The target is molybdopterin converting factor from Planctomycetia, possibly a single domain of it.

Target sequence: MKILVINNDGGGFADYVDVADGTTVAQLFERQIGATKPSHYLIRVNRQPCPADQVLREGDRISITPTKIEGAKS

Starting minibinder: SLSISEVINIAKDRLEKYAGNPEILKKNSKSFVRMLNRLLRKYSKYLHAEIKDGDIRAKHKSGKILLIVDIETGELTFVSAKGYDDQ

This is the structural model for those sequences.
Amino acid sequence: MKILVINNDGGGFADYVDVADGTTVAQLFERQIGATKPSHYLIRVNRQPCPADQVLREGDRISITPTKIEGAKS
Amino acid sequence: SLSISEVINIAKDRLEKYAGNPEILKKNSKSFVRMLNRLLRKYSKYLHAEIKDGDIRAKHKSGKILLIVDIETGELTFVSAKGYDDQ
């Protein structure tokens, strides 16, 4: 199935991605960001915050935006 | 003359000043797409803008999204267009 992925981490990404049926938000996040903490990101499906175990559906729109983490450089 | 990256950055800057006000984006989305198409086509035959699924999208004719603005939330995502700058 095709999912519109909008990834604001790094240099930015916006494209349709093919994923297996039954793919969850957590699985897609891991593919896009890698083995890191989802709590450092705002994740929305169809413009709504979502649980990590939500199953993605054909044509879903997922957005992944890094949040401002503790002011490590201040 | 401007590169595709520079044109997309101008488009980003034009929409970015309204990103904090999704109600203005929603009310004026068709006008913004018309303005964007005039801007993009002034500098490149490869670029166009559209409204799709609640987004304002600036795209390369290959189908690649280079700029997407969520009309409802005002969230703007910019994608590097450097791979297109030799067109």

All structures and binding outcomes here are computed predictions, not measurements.

The first candidate changes the binder's D to L at position 53, D to E at position 55 and F to Y at position 78. Loop residue D53 makes a backbone hydrogen bond to target R47, D55 in strand 2 forms salt bridges with target R47 and R61, and F78 in strand 4 grazes target G11 and G12. The combination is a large predicted loss for binding. No reliable bound arrangement emerges, so the starting design remains the baseline. Disturbing the aspartates beside the target's arginines is a plausible cause, but no change is isolated.

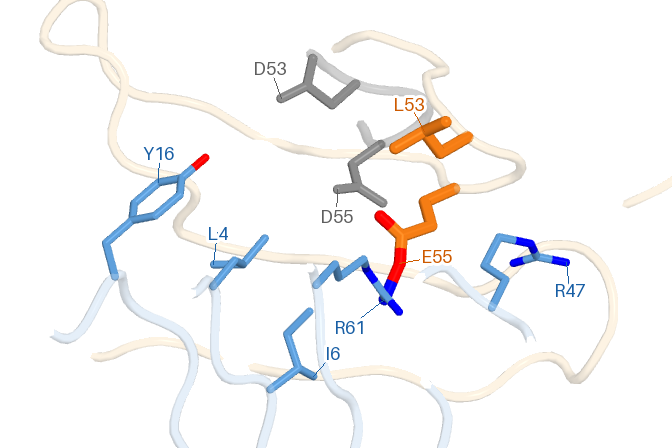
D to E at position 55 and D to L at position 53, with old side chains gray, new ones orange, and target L4, I6, Y16, R47 and R61 blue. The close-ups each come from a single predicted structure, whose polar contacts are dashed; only those that persist from model to model count as bonds in the text.

The next candidate changes F to Q at position 78, where the ring lies lightly against target G11 and G12. Applied to the baseline, this is predicted to favor binding, and it is carried forward. Q78 brushes the same glycines, so the contacts do not explain the gain. A polar amide may suit this peripheral spot better than a hydrophobic ring.

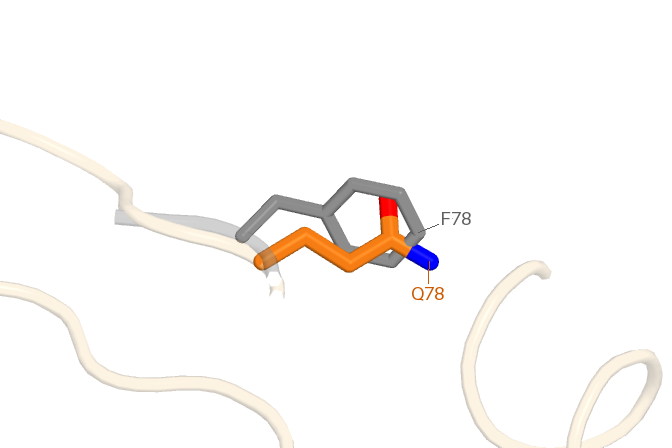
F to Q at position 78, with no target residue near enough to draw.

In helix 2, S to F at position 31 replaces a serine that has no lasting contact with the target. The variant is expected to bind about equally well, and the baseline stands. The phenylalanine finds no partner either, which probably explains why its bulk matters so little.

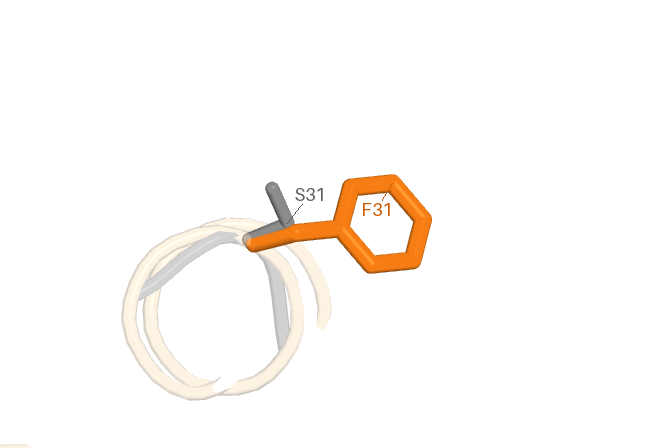
S to F at position 31, with no target residue nearby.

Two loop changes come together: T to I at position 73 and S to D at position 80. T73 skims target R44, while S80 has no regular partner. Predicted binding strength is higher than for the baseline, and both changes are kept. I73 rests against target R44 and R47, and D80 just reaches target G11. Elsewhere, binder E75 gains a salt bridge with target R44, binder I68 loses its packing on target I6, and binder R57 comes near the like-charged target R61. Isoleucine may suit the hydrocarbon stretches of the arginine side chains, though the credit cannot be divided between the changes.

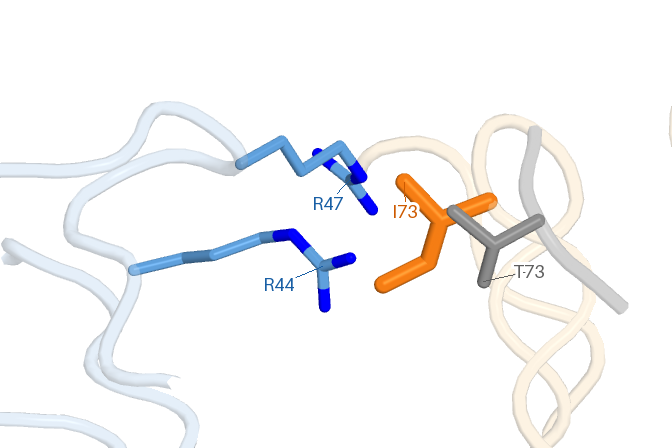
T to I at position 73, beside target R44 and R47.

Now consider D to F at position 55 with K to R at position 64. D55 pairs with target R47 and R61, and loop residue K64 forms a salt bridge with target D15. Once these changes are introduced, the modelled interaction weakens greatly, and they are dropped. The binder shifts: F55 lies against target L4, I6 and R61, while R64 holds no steady contact despite keeping its positive charge. The new hydrophobic packing apparently cannot make up for the lost charge pairs.

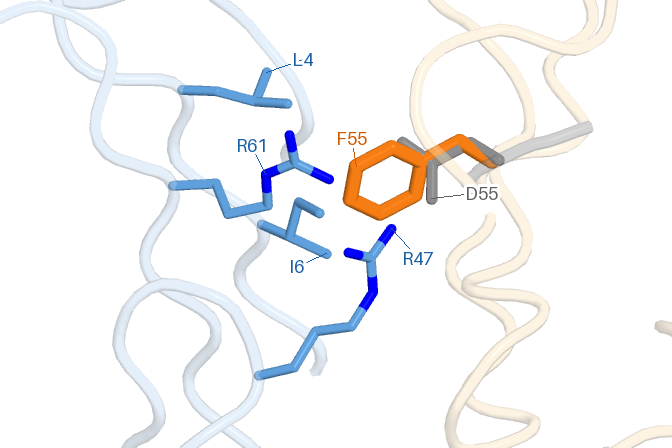
D to F at position 55, with target L4, I6, R47 and R61.

L to A at position 40 shortens a helix 2 residue that does not engage the target. The change is a predicted loss for binding and is not kept. A40 makes no steady contact either, so the interface offers no explanation. The leucine may help support the binder's own fold.

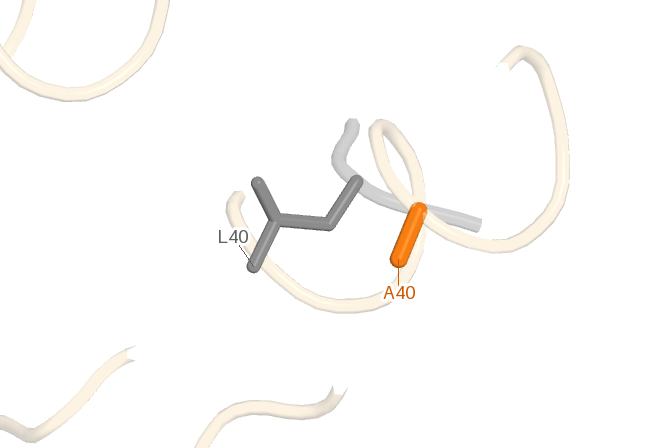
L to A at position 40, with no target residue in range.

Another candidate combines I to A at position 73, V to A at position 79 and D to A at position 80. I73 leans on target R44 and R47, V79 in strand 4 covers target F13 and A14, and D80 grazes target G11. Applied to the baseline, the set disfavors binding in the model and is discarded. A73 only brushes target R44, A79 keeps target A14 but loses F13, and A80 has no partner. Binder D70 also stops packing against target R47, although binder I68 regains target I6. The methyl groups probably leave too little surface in contact, but their separate costs are unknown.

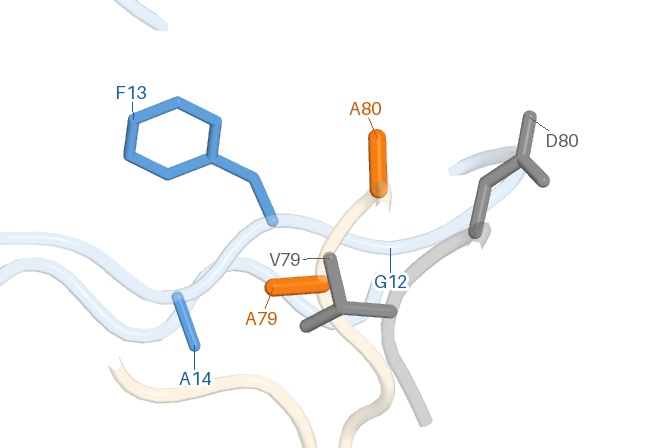
V to A at position 79 and D to A at position 80, near target G12, F13 and A14.

D to W at position 53 alters only the loop residue whose backbone hydrogen bond involves target R47. The variant is predicted to bind far worse, and D53 stays. The model cannot place this binder with confidence. Leucine here also accompanied a large loss, so the loop may need a small or acidic side chain near the target's arginines. A contact made through the backbone does not mean the side chain is free to vary.

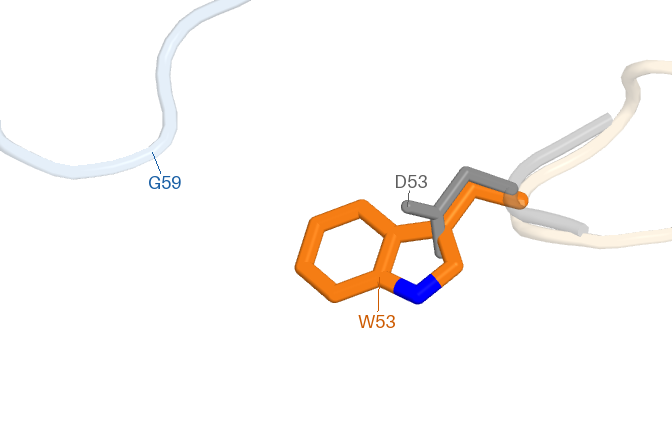
D to W at position 53, overlaid on the earlier design's pose, with target G59.

Next come D to L at position 70, E to D at position 75 and Q to R at position 78. D70 in strand 3 lies against target R47 and forms salt bridges with it and target R61. E75 in strand 4 pairs with target R44 and both touches and hydrogen-bonds to target T65, while Q78 skims target G11 and G12. Computed binding strength is far lower than for the baseline, which is retained. No dependable complex is found. Removing an acid, shortening another and adding a positive charge could each sit badly with an arginine-rich surface.

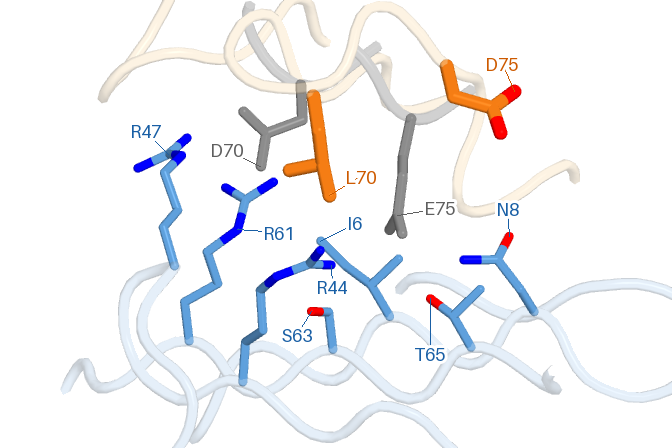
E to D at position 75 and D to L at position 70, overlaid on the earlier pose, with target residues including R44, R47, R61 and T65.

V to A at position 33 trims a helix 2 residue with no persistent target contact. Once it is introduced, the predicted interaction is essentially unaltered, and the baseline keeps its valine. A33 also stays off the interface. This position seems to tolerate shortening better than position 40 in the same helix.

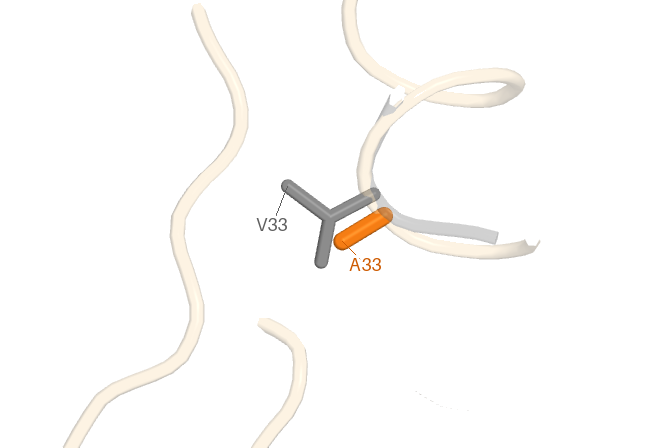
V to A at position 33, with no target residue close by.

In strand 1, E to V at position 50 replaces an acid that has no regular partner on the target. The change is predicted to be binding-neutral and is not adopted. Valine gains no contact, which suggests that the placement of the binder's acids matters more than its overall charge.

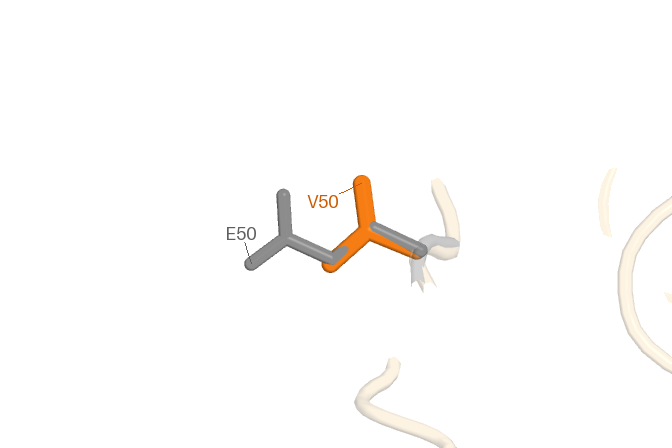
E to V at position 50, with no target residue near enough to show.

The following candidate has R to E at position 57, I to Y at position 68 and E to V at position 75. R57 in strand 2 hydrogen-bonds to target Y16 and sits near target R61. I68 in strand 3 lightly contacts target I6, A14 and R61, and E75 engages target R44 and T65. Applied to the baseline, the trio is predicted to disfavor binding strongly and is rejected. There is no trustworthy pose to inspect. Valine cannot supply glutamate's polar bonds, and tyrosine may crowd the interface. Either could outweigh any relief of charge repulsion at position 57.

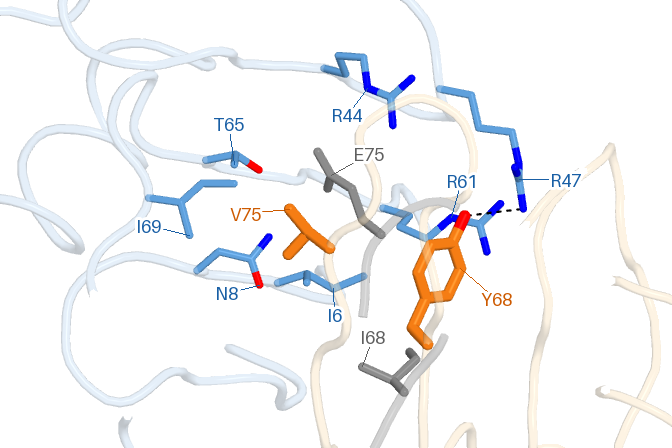
E to V at position 75 and I to Y at position 68, with target residues including I6, R44, R61 and T65.

Take next D to N at position 13, I to L at position 68 and G to K at position 83. Binder D13 in helix 1 and G83 in a loop lack steady target contacts, while I68 grazes target I6, A14 and R61. The variant is expected to bind better and becomes the baseline. L68 settles against target I6, and binder D53 gains a backbone hydrogen bond to target R61. N13 and K83 stay clear of the target. Leucine's different branching may fit the hydrophobic patch better, although indirect help from the other changes cannot be excluded.

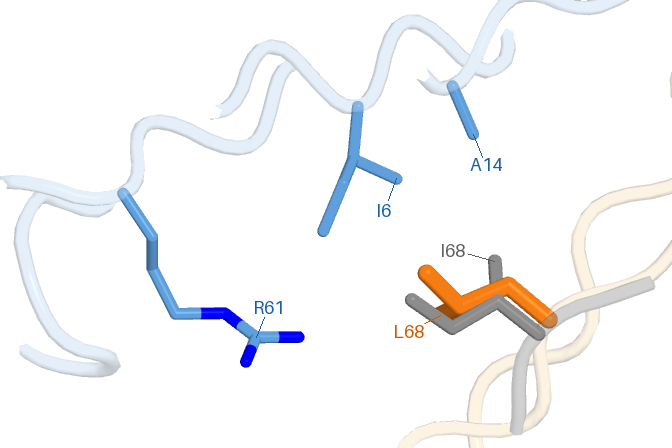
I to L at position 68, with target I6, A14 and R61.

Another set is Y to E at position 18, V to A at position 33 and L to I at position 76. The helical residues Y18 and V33 have no lasting target partners, and L76 in strand 4 brushes target N8. Predicted binding strength is about level with the baseline, so the set is left behind. I76 brushes target N8 in the same way, and binder L68 adds packing against target A14 without evident benefit. These positions appear peripheral to recognition.

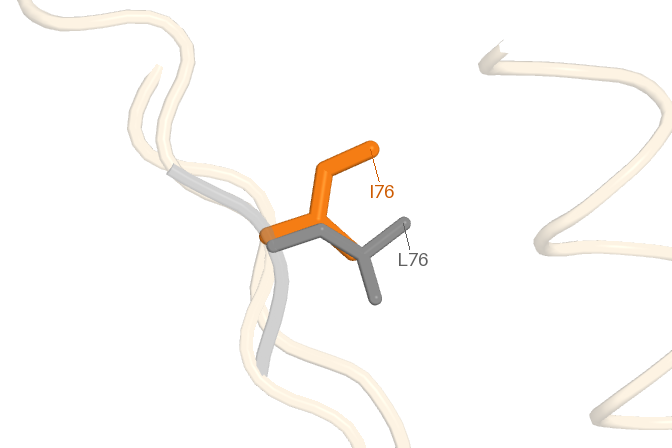
L to I at position 76, with no target residue close enough to draw.

V to T at position 7 and K to L at position 59 alter helix 1 and strand 2, at sites without steady target contact. Once they are introduced, the computed interaction weakens, and neither is kept. The new residues do not engage the target either, leaving the loss unexplained by contacts. An effect on the binder's fold is possible.

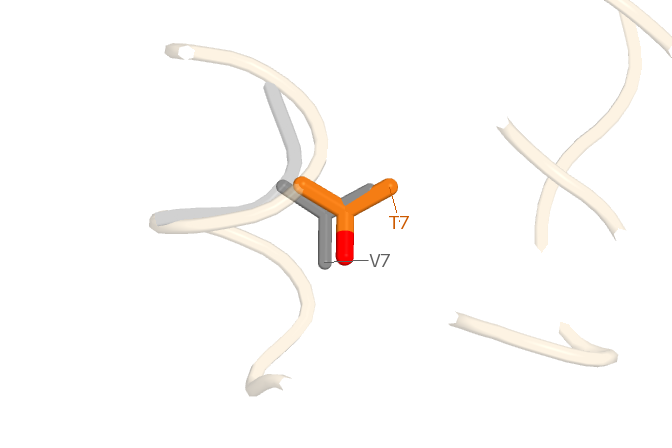
V to T at position 7, with no target residue in range.

D to F at position 80 replaces the loop aspartate that just reaches target G11. The change is a predicted loss for binding, so D80 remains. Yet F80 forms a backbone-to-backbone hydrogen bond with target G11, and binder I65 gains packing on target A14. These added contacts do not account for the result. Perhaps a large hydrophobic ring is poorly accommodated in this loop.

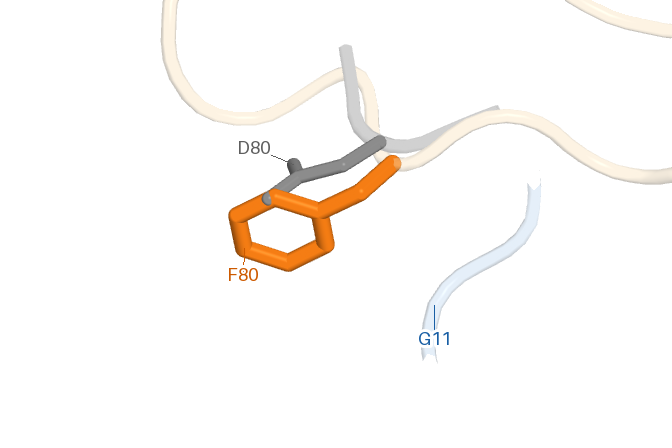
D to F at position 80, beside target G11.

A further candidate joins K to Y at position 64, I to Y at position 65 and Q to H at position 78. K64 pairs with target D15, its loop neighbor I65 skims target L4 and A14, and Q78 grazes target G11 and G12. Applied to the baseline, these changes strongly disfavor predicted binding and are set aside. Y65 rests on target A14 and H78 keeps the light glycine contacts, but Y64 has no partner. Also lost are the hydrogen bonds from binder D53 to target R61 and from binder R57 to target Y16, along with binder V79's packing on target A14. Losing the salt bridge while adding bulk may unsettle the wider interface.

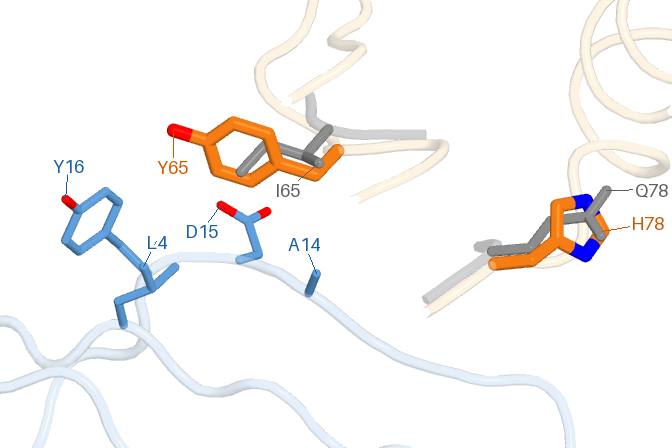
I to Y at position 65 and Q to H at position 78, with target L4, A14, D15 and Y16.

The best design overall carries D to N at position 13, I to L at position 68, T to I at position 73, F to Q at position 78, S to D at position 80 and G to K at position 83. It is predicted to bind far better than the start, and its interface is modelled with confidence.

Final sequence: SLSISEVINIAKNRLEKYAGNPEILKKNSKSFVRMLNRLLRKYSKYLHAEIKDGDIRAKHKSGKILLLVDIEIGELTQVDAKKYDDQ

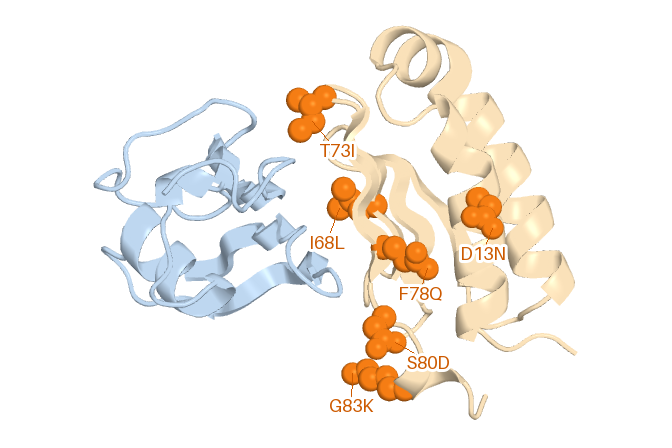
The whole final complex, with the target pale blue, the binder pale orange and the side chains that differ from the start as orange spheres.

The predictions favor a binder that meets this target's arginines with well-placed acids: D55 and D70 against target R47 and R61, and E75 against target R44 and T65. They also favor keeping D53, in the loop where it and G54 make backbone hydrogen bonds to target R47. Binder K64 pairs with target D15, while binder R57 and T77 hydrogen-bond to target Y16 and N8, respectively. Around these polar contacts, medium-sized aliphatic side chains appear to fit: L68 on target I6, I73 on target R44, and V79 on target F13 and A14. At the edge, near target G11, polar Q78 and D80 are each preferred to phenylalanine.

The changes to avoid are those that put bulk at position 53 or replace the salt-bridging residues. Every such candidate is predicted to bind far worse, although the salt bridges were altered only in combinations. Trimming the packing side chains to alanine also looks costly, and even a residue off the interface, such as binder L40, can be worth preserving.